Researcher: The site on this Bacteroidota helix-turn-helix domain-containing protein mixes greasy and aromatic side chains with charges and exposed backbone, so an antibody must cover the oily parts without stranding the polar ones. We start from an Fv, with each chain numbered sequentially. H: and L: mark its heavy and light chains, and unprefixed residues belong to the target.

Target: MSRLKRICIYPKDVQRITGRSERYGRKLLQQIRRHFEKDQHQFVTIKEFSEYTGINEAEIEQYILD

Starting design: VH: EVQLVESGGGLIQPGGSLRLSCAASGLGDDILTMHWVRQAPGKGLEWVSVLVIPTKAAYADSVKGRFTISRNNSKNTLYLQMNSLRAEDTAIYYCARFDGGALNSWGQGTLVTVSS VL: DIQMTQSPSSVSASVGDRVTITCRASQGISRYLAWYQQKPGKAPQLLIYAASKLQSGVPPRFSGSGSGTDFTLTITSLQPEDFASYYCQQNSNSNSLTFGGGTKVEIK

This is the structural model for those sequences.
């Protein structure tokens, strides 16, 4: 069965992708939620992160796979 | 609000070199995905280069091997080093930030003229 | 690279007219297409992202549609400030953005 981390991005993933702090990761993910008009508890998907930031999905996936 | 300000344009002879700068100010947001886009006089927009975290730079075929994009995170500044300049590189060069699904913020551009 | 074919190259129109601009991608780009407006001597400004989403502050007379390879920008009631050049741009691959050739909308 697929795992949520392989579909969704969390603050630690943003930290791995960007090299910035986990606090930065939380801030960026909230900006993305606002952009997509999501509630603050909803997950941010790889597709949404890619669309917002312009980072290709394949490149993002390298940082959220073990 | 983020402001992008390009500088470093000017008149240069073919074969010369020039470095463009793009300073980000205002909200102080980090540079995450930044592009250079140029526009020759009377012509359309042409993509030039991108710097994408965590990946490296990419370039249009027309400039590959001659141009290098880089940044200084401590100064929140993007650079475009242009070597072996040609007449066809004459253009207004814009820096632009990718966020919210598109090139959402643009500088006002800096003119590069490559002429004998 | 993904080629973007934009048409028409120019349109002569009057205030109040409906203007339609099209853009075709050489391969499927899903909805990863943006539209920009550029006035003479100014930088481009984003109008529409993700093919159909209006950027904040853009008047509702602008609309975008399409997915895959065929995309349309529509201005439903042309205003004096809309006389400008318009560009489509694919962003399905961050390593190679491409713009359409542009459409100049001129006063008749």
């Amino acid at each position: 069965m697929s795992r949520l981390k392989r579909i969704c991005i969390y603050p630690k993933d943003v930290q791995r992708i960007t090299g910035r702090s986990e606090r930065y990761g939380r801030k960026l993910l909230q900006q993305i939620r606002r952009h997509f008009e999501k509630d603050q508890h909803q997950f941010v998907t790889i597709k949404e992160f890619s669309e917002y930031t312009g980072i290709n999905e394949a490149e993002i996936e390298q940082y959220i796979l073990d | 609000e983020v402001q992008l300000v390009e500088s470093g344009g000017g008149l240069i002879q073919p074969g010369g070199s020039l470095r463009l700068s793009c300073a980000a100010s205002g909200l102080g947001d980090d540079i995450l995905t930044m592009h250079w886009v140029r526009q020759a006089p009377g012509k359309g927009l042409e993509w030039v280069s991108v710097l994408v975290i965590p990946t490296k730079a990419a370039y249009a075929d027309s400039v590959k091997g001659r141009f290098t994009i880089s940044r200084n995170n401590s100064k929140n500044t993007l650079y475009l080093q242009m070597n072996s300049l040609r007449a066809e590189d004459t253009a207004i060069y814009y820096c632009a930030r990718f966020d919210g699904g598109a090139l959402n913020s643009w500088g006002q551009g800096t003119l590069v003229t490559v002429s004998s | 690279d993904i080629q973007m074919t934009q048409s028409p190259s120019s349109v002569s129109a009057s205030v109040g007219d409906r203007v339609t601009i099209t853009c075709r991608a050489s391969q499927g780009i899903s909805r990863y297409l943006a539209w920009y407006q550029q006035k003479p001597g100014k930088a481009p400004q984003l109008l529409i992202y993700a093919a159909s989403k209006l950027q904040s502050g853009v008047p509702p007379r602008f609309s975008g549609s399409g997915s895959g390879t065929d995309f349309t920008l529509t201005i439903t009631s042309l205003q004096p400030e809309d006389f400008a050049s318009y560009y489509c741009q694919q962003n399905s691959n961050s390593n190679s953005l491409t713009f359409g050739g542009g459409t100049k909308v001129e006063i008749k």

Modeller: Every structure and outcome here is computed, and none has experimental confirmation. Each mutant is compared with the current lead, at first the starting design.

Researcher: True or false: L:R31L, in CDR-L1, makes the antibody a weaker binder.

Modeller: False; predicted binding barely shifts. Neither arginine nor leucine keeps a steady contact with the target here, so losing the charge appears to cost little. The starting design remains the current lead.

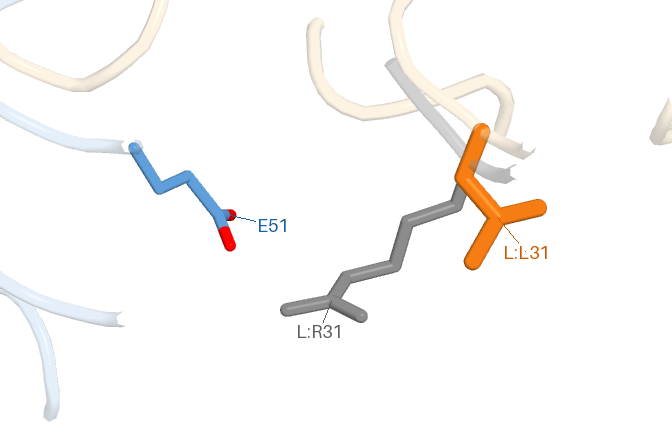
L:R31L near the target's E51, with the old side chain gray, the new one orange and target residues blue. The close-ups each come from a single predicted structure, whose polar contacts are dashed; only those that persist from model to model count as bonds in the text.

Researcher: Does L:N95A, in CDR-L3, weaken the interaction?

Modeller: Yes, the modelled interaction weakens, so the asparagine stays. It only grazes N56 and E59, but alanine loses even that, and hydrogen bonds to N56 from L:N93 and the L:S94 backbone disappear. The asparagine may help hold its neighbours in position.

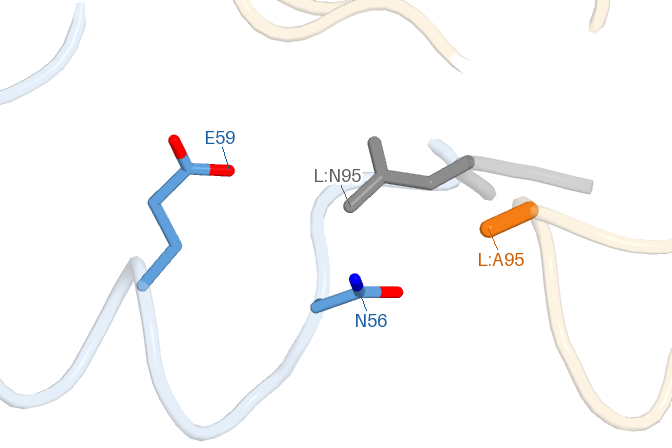
L:N95A with the target's N56 and E59.

Researcher: What's the binding outcome of H:I31F, in CDR-H1?

Modeller: A predicted improvement, and this mutant becomes the current lead. Both side chains merely brush R20, and H:D99 slips out of close contact with Y52, so the contacts do not explain the gain.

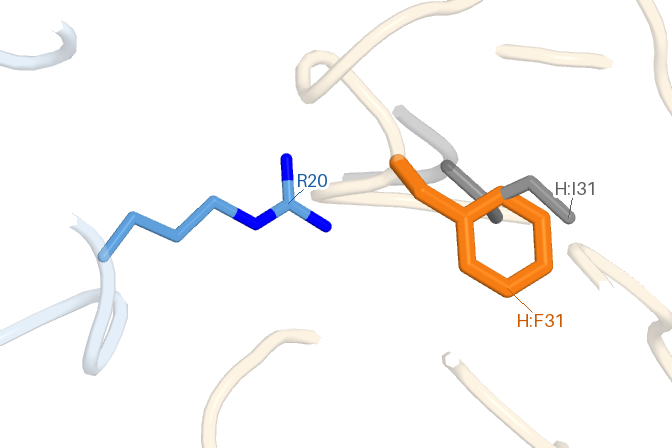
H:I31F with the target's R20.

Researcher: True or false: H:D99M, in CDR-H3, weakens binding.

Modeller: False, it is predicted to bind more strongly, and the mutation is carried forward. Aspartate hardly reaches Y52, whereas methionine rests against it. A longer chain of methylene groups probably suits that aromatic neighbour better than a short carboxylate, which prefers water.

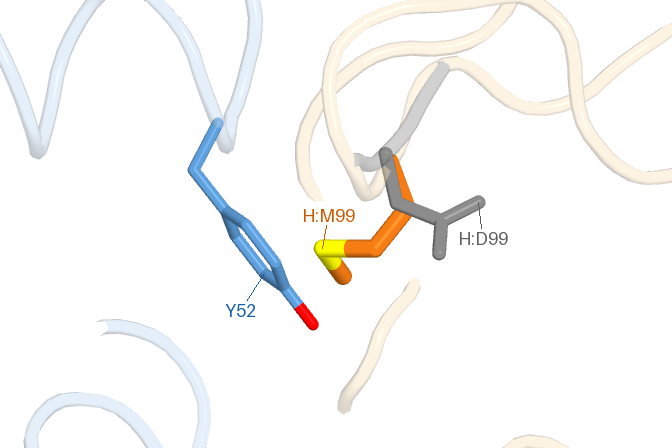
H:D99M with the target's Y52.

Researcher: Does H:L32W, in CDR-H1, weaken the interaction?

Modeller: Yes, predicted binding falls, and we keep leucine. It nestles against T18 and T53, while tryptophan gives up both and only skims R20. The large, rigid ring system seems unable to settle where leucine sits.

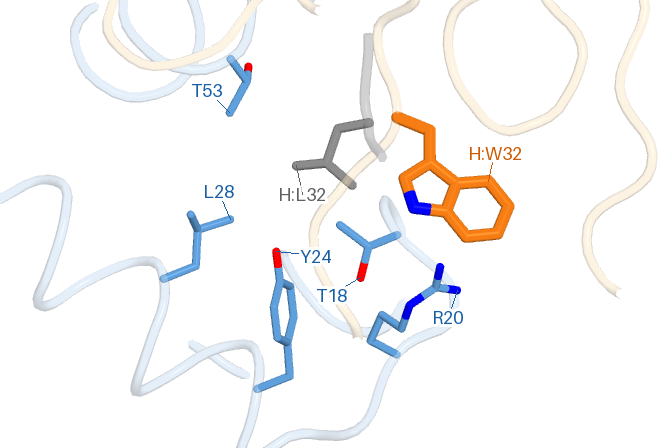
H:L32W with the target's T18, R20, Y24, L28 and T53.

Researcher: What's the binding outcome of H:G100P, in CDR-H3?

Modeller: A large predicted reduction, so glycine stays. Its backbone hydrogen-bonds to the backbone of Y52. Proline leans on H35 and Y52 but lacks that bond, and although H:M99 gains contact with T53, the H:D29 salt bridge to R20 and the L:N93 hydrogen bond to N56 vanish. So close an approach between backbones may depend on glycine's small size and flexibility.

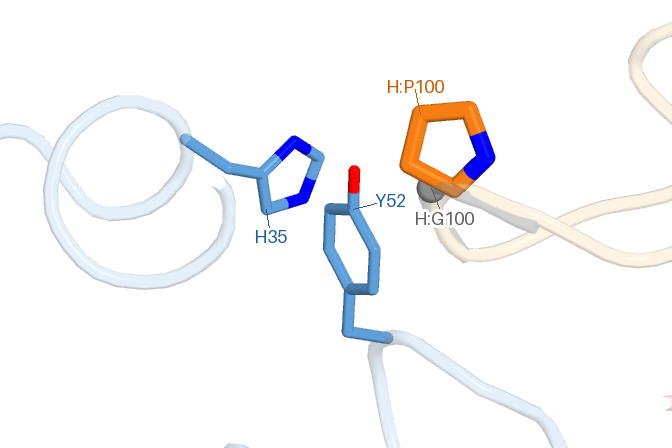
H:G100P with the target's H35 and Y52.

Researcher: True or false: L:S94G, in CDR-L3, weakens binding.

Modeller: False; the prediction hardly moves, and the current lead stands. Serine hydrogen-bonds to N56 and the G54 backbone, while glycine is only faintly in touch with either. L:N93 also loses its bond to N56, though the H:F31 backbone gains one to R20. Serine's bonds may be worth little more than the bonds to water they replace.

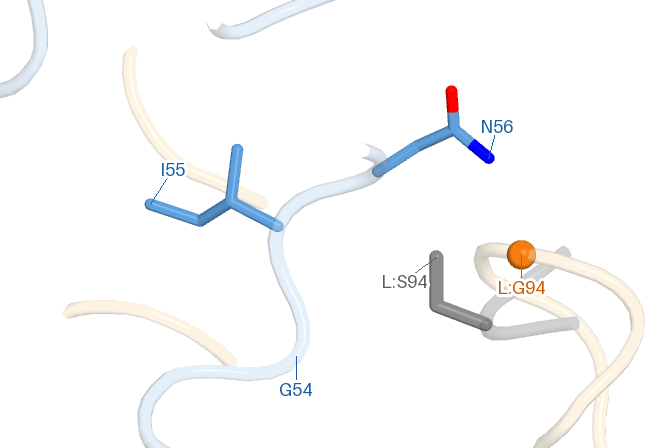
L:S94G with the target's G54, I55 and N56.

Researcher: Does H:L32M weaken the interaction?

Modeller: Yes, it is predicted to, and leucine stays. Methionine retains T18 and T53 and even reaches I55, so the contacts alone do not account for the loss. Taken with tryptophan, it suggests that leucine's compact, branched shape matters more than greasiness or reach.

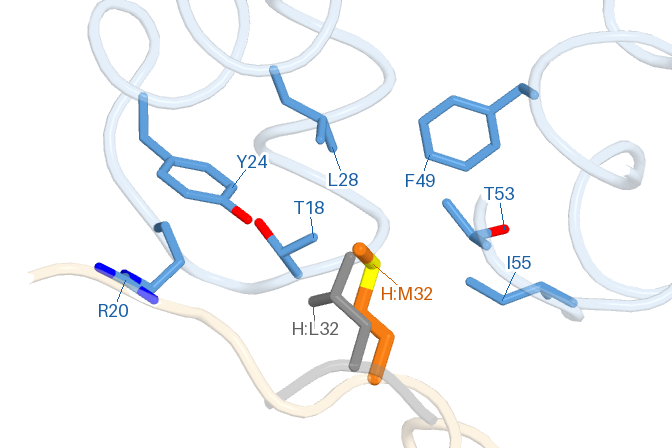
H:L32M with the target's T18, R20, Y24, L28, F49, T53 and I55.

Researcher: What's the binding outcome of H:F31L?

Modeller: No meaningful predicted shift, so phenylalanine remains. Leucine makes the same glancing contact with R20. The earlier gain therefore seems not to require an aromatic ring. Isoleucine alone of these residues branches right beside the backbone, which might suit the loop less well, but that is conjecture.

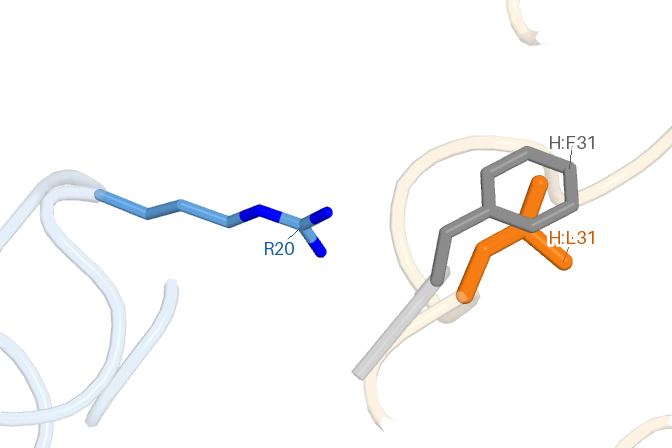
H:F31L with the target's R20.

Researcher: True or false: H:F98H, in CDR-H3, weakens binding.

Modeller: False; computed binding is about the same, and we keep phenylalanine. Both rings lie against T53 and G54. Histidine adds hydrogen bonds to the backbone of E51 and G54, and the H:G100 backbone gains one to H35. However, H:G101 loses its backbone bond to Y52 and H:D29 its salt bridge to R20, so gains and losses may cancel.

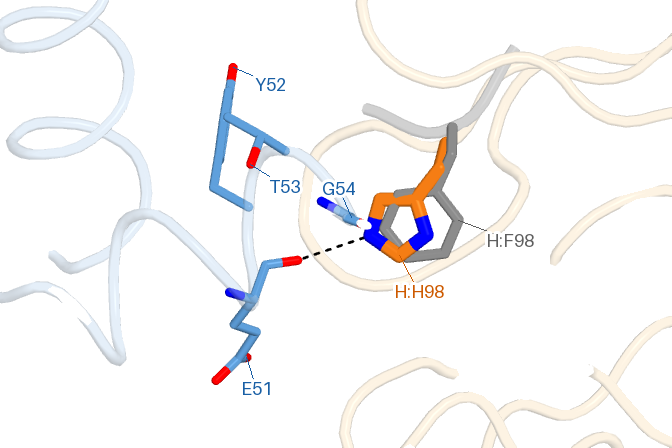
H:F98H with the target's E51, Y52, T53 and G54.

Researcher: Does H:L32Y weaken the interaction?

Modeller: Yes, the prediction is far worse, and the mutant is dropped. Leucine sits against T18 and T53, but with tyrosine the complex has no reliable placement, so its contacts cannot be described. That fits the inference that this spot is shaped for leucine and takes bulky rings poorly.

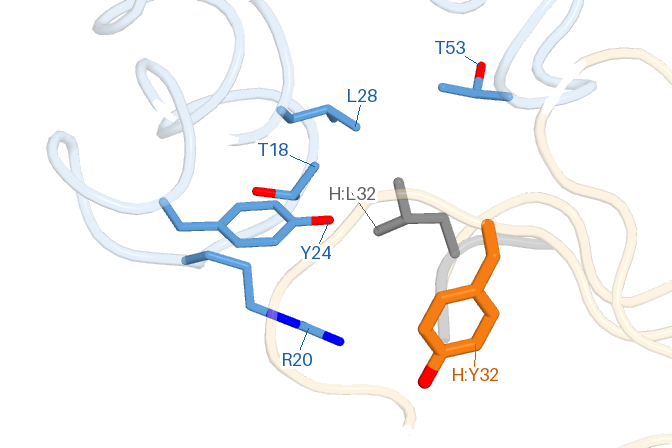
H:L32Y laid onto the earlier design's pose, with the target's T18, R20, Y24, L28 and T53.

Researcher: What's the binding outcome of H:G100L?

Modeller: A large reduction in predicted binding, so glycine stays again. Leucine preserves the backbone bond to Y52 and adds contact with H35, while the H:D29 salt bridge to R20 goes. A missing backbone bond therefore cannot explain both this and proline. More likely, the loop has little room for a side chain or needs a bend that glycine makes easily.

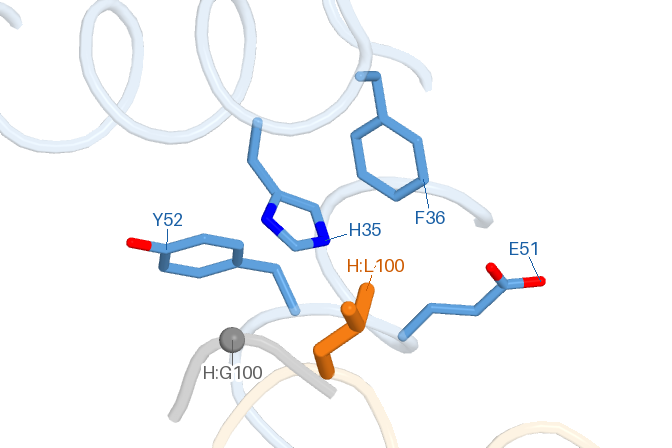
H:G100L with the target's H35, F36, E51 and Y52.

Researcher: True or false: L:S94K weakens binding.

Modeller: False, predicted binding strengthens, and this mutant is now the current lead. Lysine gives up serine's side-chain hydrogen bonds but keeps the backbone bond to N56 and stretches across S50, G54, I55 and N56. It forms no salt bridge, so the benefit plausibly comes from the surface its long stem covers, which serine and glycine cannot offer. The gain comes despite losing the H:D29 salt bridge to R20 and the H:G101 backbone bond to Y52.

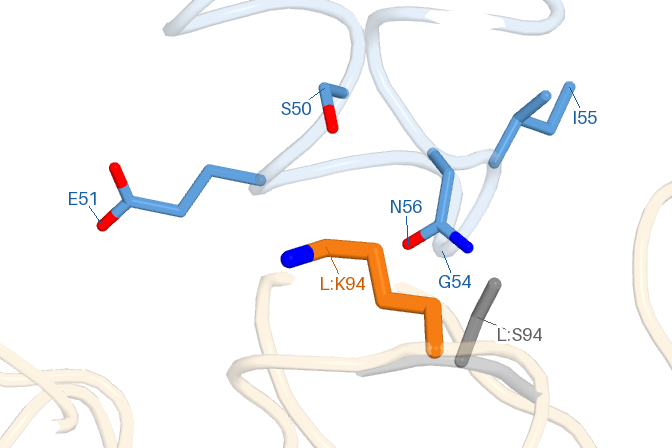
L:S94K with the target's S50, E51, G54, I55 and N56.

Researcher: Does L:S96A, in CDR-L3, weaken the interaction?

Modeller: No, the modelled interaction is essentially unaffected. Neither residue makes lasting contact with the target, and the hydroxyl seems dispensable. With nothing gained, serine stays.

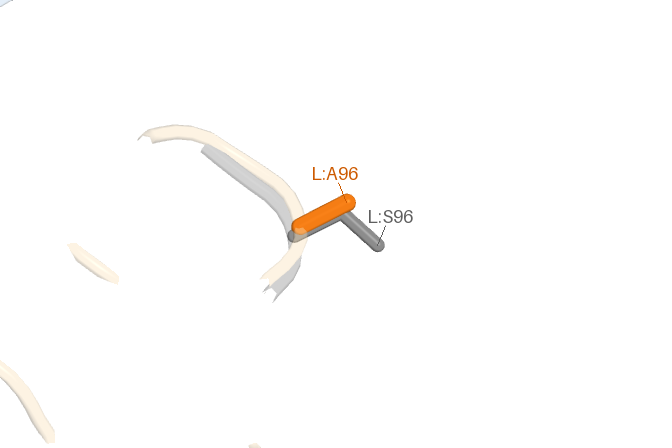
L:S96A, with no target residue close enough to be drawn.

Researcher: What's the binding outcome of H:T33I, in CDR-H1?

Modeller: No real predicted change, so threonine is kept. It hydrogen-bonds to the T53 backbone and touches G54, whereas isoleucine, lacking a hydroxyl, meets I55 instead. Nearby, H:D29 gains a salt bridge to K27, H:D30 a backbone bond to R20, and H:F31 contact with T18. Meanwhile H:L32 lets go of T53, H:I53 of T18, and L:K94 of S50. It looks like an even trade.

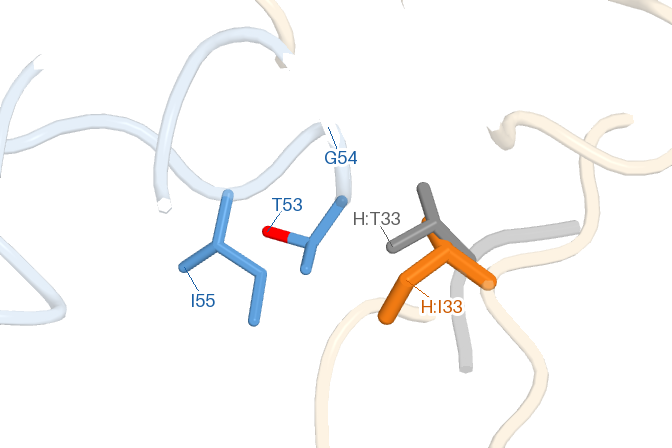
H:T33I with the target's T53, G54 and I55.

Researcher: True or false: H:M99K weakens binding.

Modeller: False; expected binding scarcely differs, and methionine remains. Lysine lies against Y52 too, supporting the idea that a long, flexible stem serves here even with a positive tip. A salt bridge that the current lead makes between L:R31 and E51 is lost at no evident cost.

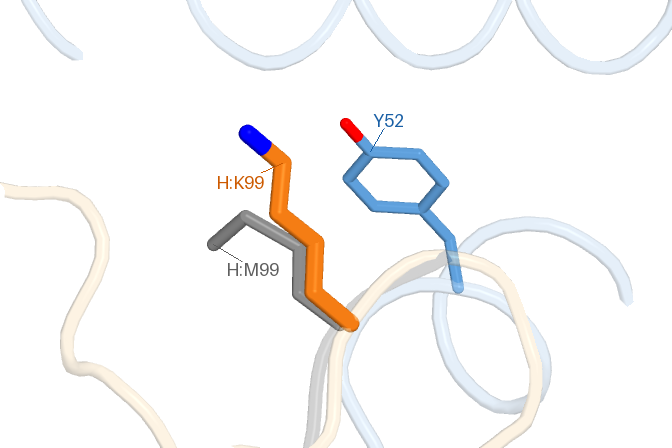
H:M99K with the target's Y52.

Researcher: Does H:D29L, in CDR-H1, weaken the interaction?

Modeller: Yes, predicted binding drops sharply, and aspartate stays. It rests against R20 and Y24, with its backbone hydrogen-bonded to R20. Leucine holds no stable contact, and the antibody shifts on the target. H:D30 gains a salt bridge to R20 and a backbone bond to Y24, and H:F31 meets Y24, but H:L32 leaves T53, H:I53 leaves T18, and H:P54 leaves Y63. Aspartate probably helps set the loop's position, though its own salt bridge was already absent from the current lead.

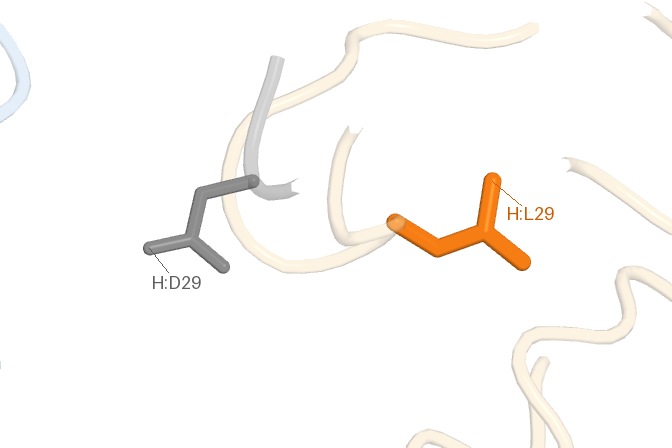
H:D29L, with the old binder laid onto the new pose and no target residue close enough to be drawn.

Researcher: Which design comes out best overall?

Modeller: The one carrying H:I31F, H:D99M and L:S94K. It is predicted to bind far better than the start, with a confidently modelled interface.

Final design: VH: EVQLVESGGGLIQPGGSLRLSCAASGLGDDFLTMHWVRQAPGKGLEWVSVLVIPTKAAYADSVKGRFTISRNNSKNTLYLQMNSLRAEDTAIYYCARFMGGALNSWGQGTLVTVSS VL: DIQMTQSPSSVSASVGDRVTITCRASQGISRYLAWYQQKPGKAPQLLIYAASKLQSGVPPRFSGSGSGTDFTLTITSLQPEDFASYYCQQNSNKNSLTFGGGTKVEIK

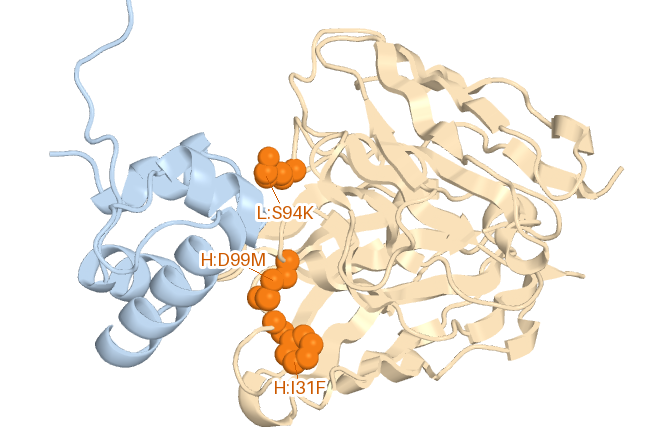
The final complex, with the target pale blue, the binder pale orange and the side chains that differ from the start as orange spheres.

Researcher: What does this target want from a binder?

Modeller: The predictions favor a close fit along the stretch from E51 to N56, braced near T18 and R20. That means glycine at H:100 against the Y52 backbone, leucine at H:32 against T18 and T53, and aspartate at H:29 beside R20 and Y24. They favor long, flexible side chains at the neighbouring surfaces: methionine or lysine at H:99 on Y52, and lysine at L:94 across S50 and G54 to N56. Asparagine at L:95 supports the N56 and E59 edge, and phenylalanine or leucine suits H:31. There is latitude at H:33, H:98, L:31 and L:96.

They disfavor proline or leucine at H:100, aromatic rings or methionine at H:32, leucine at H:29 and alanine at L:95. Extra contacts alone do not ensure better predicted binding, and the greasy replacements that disturb the closest-fitting positions fare worst.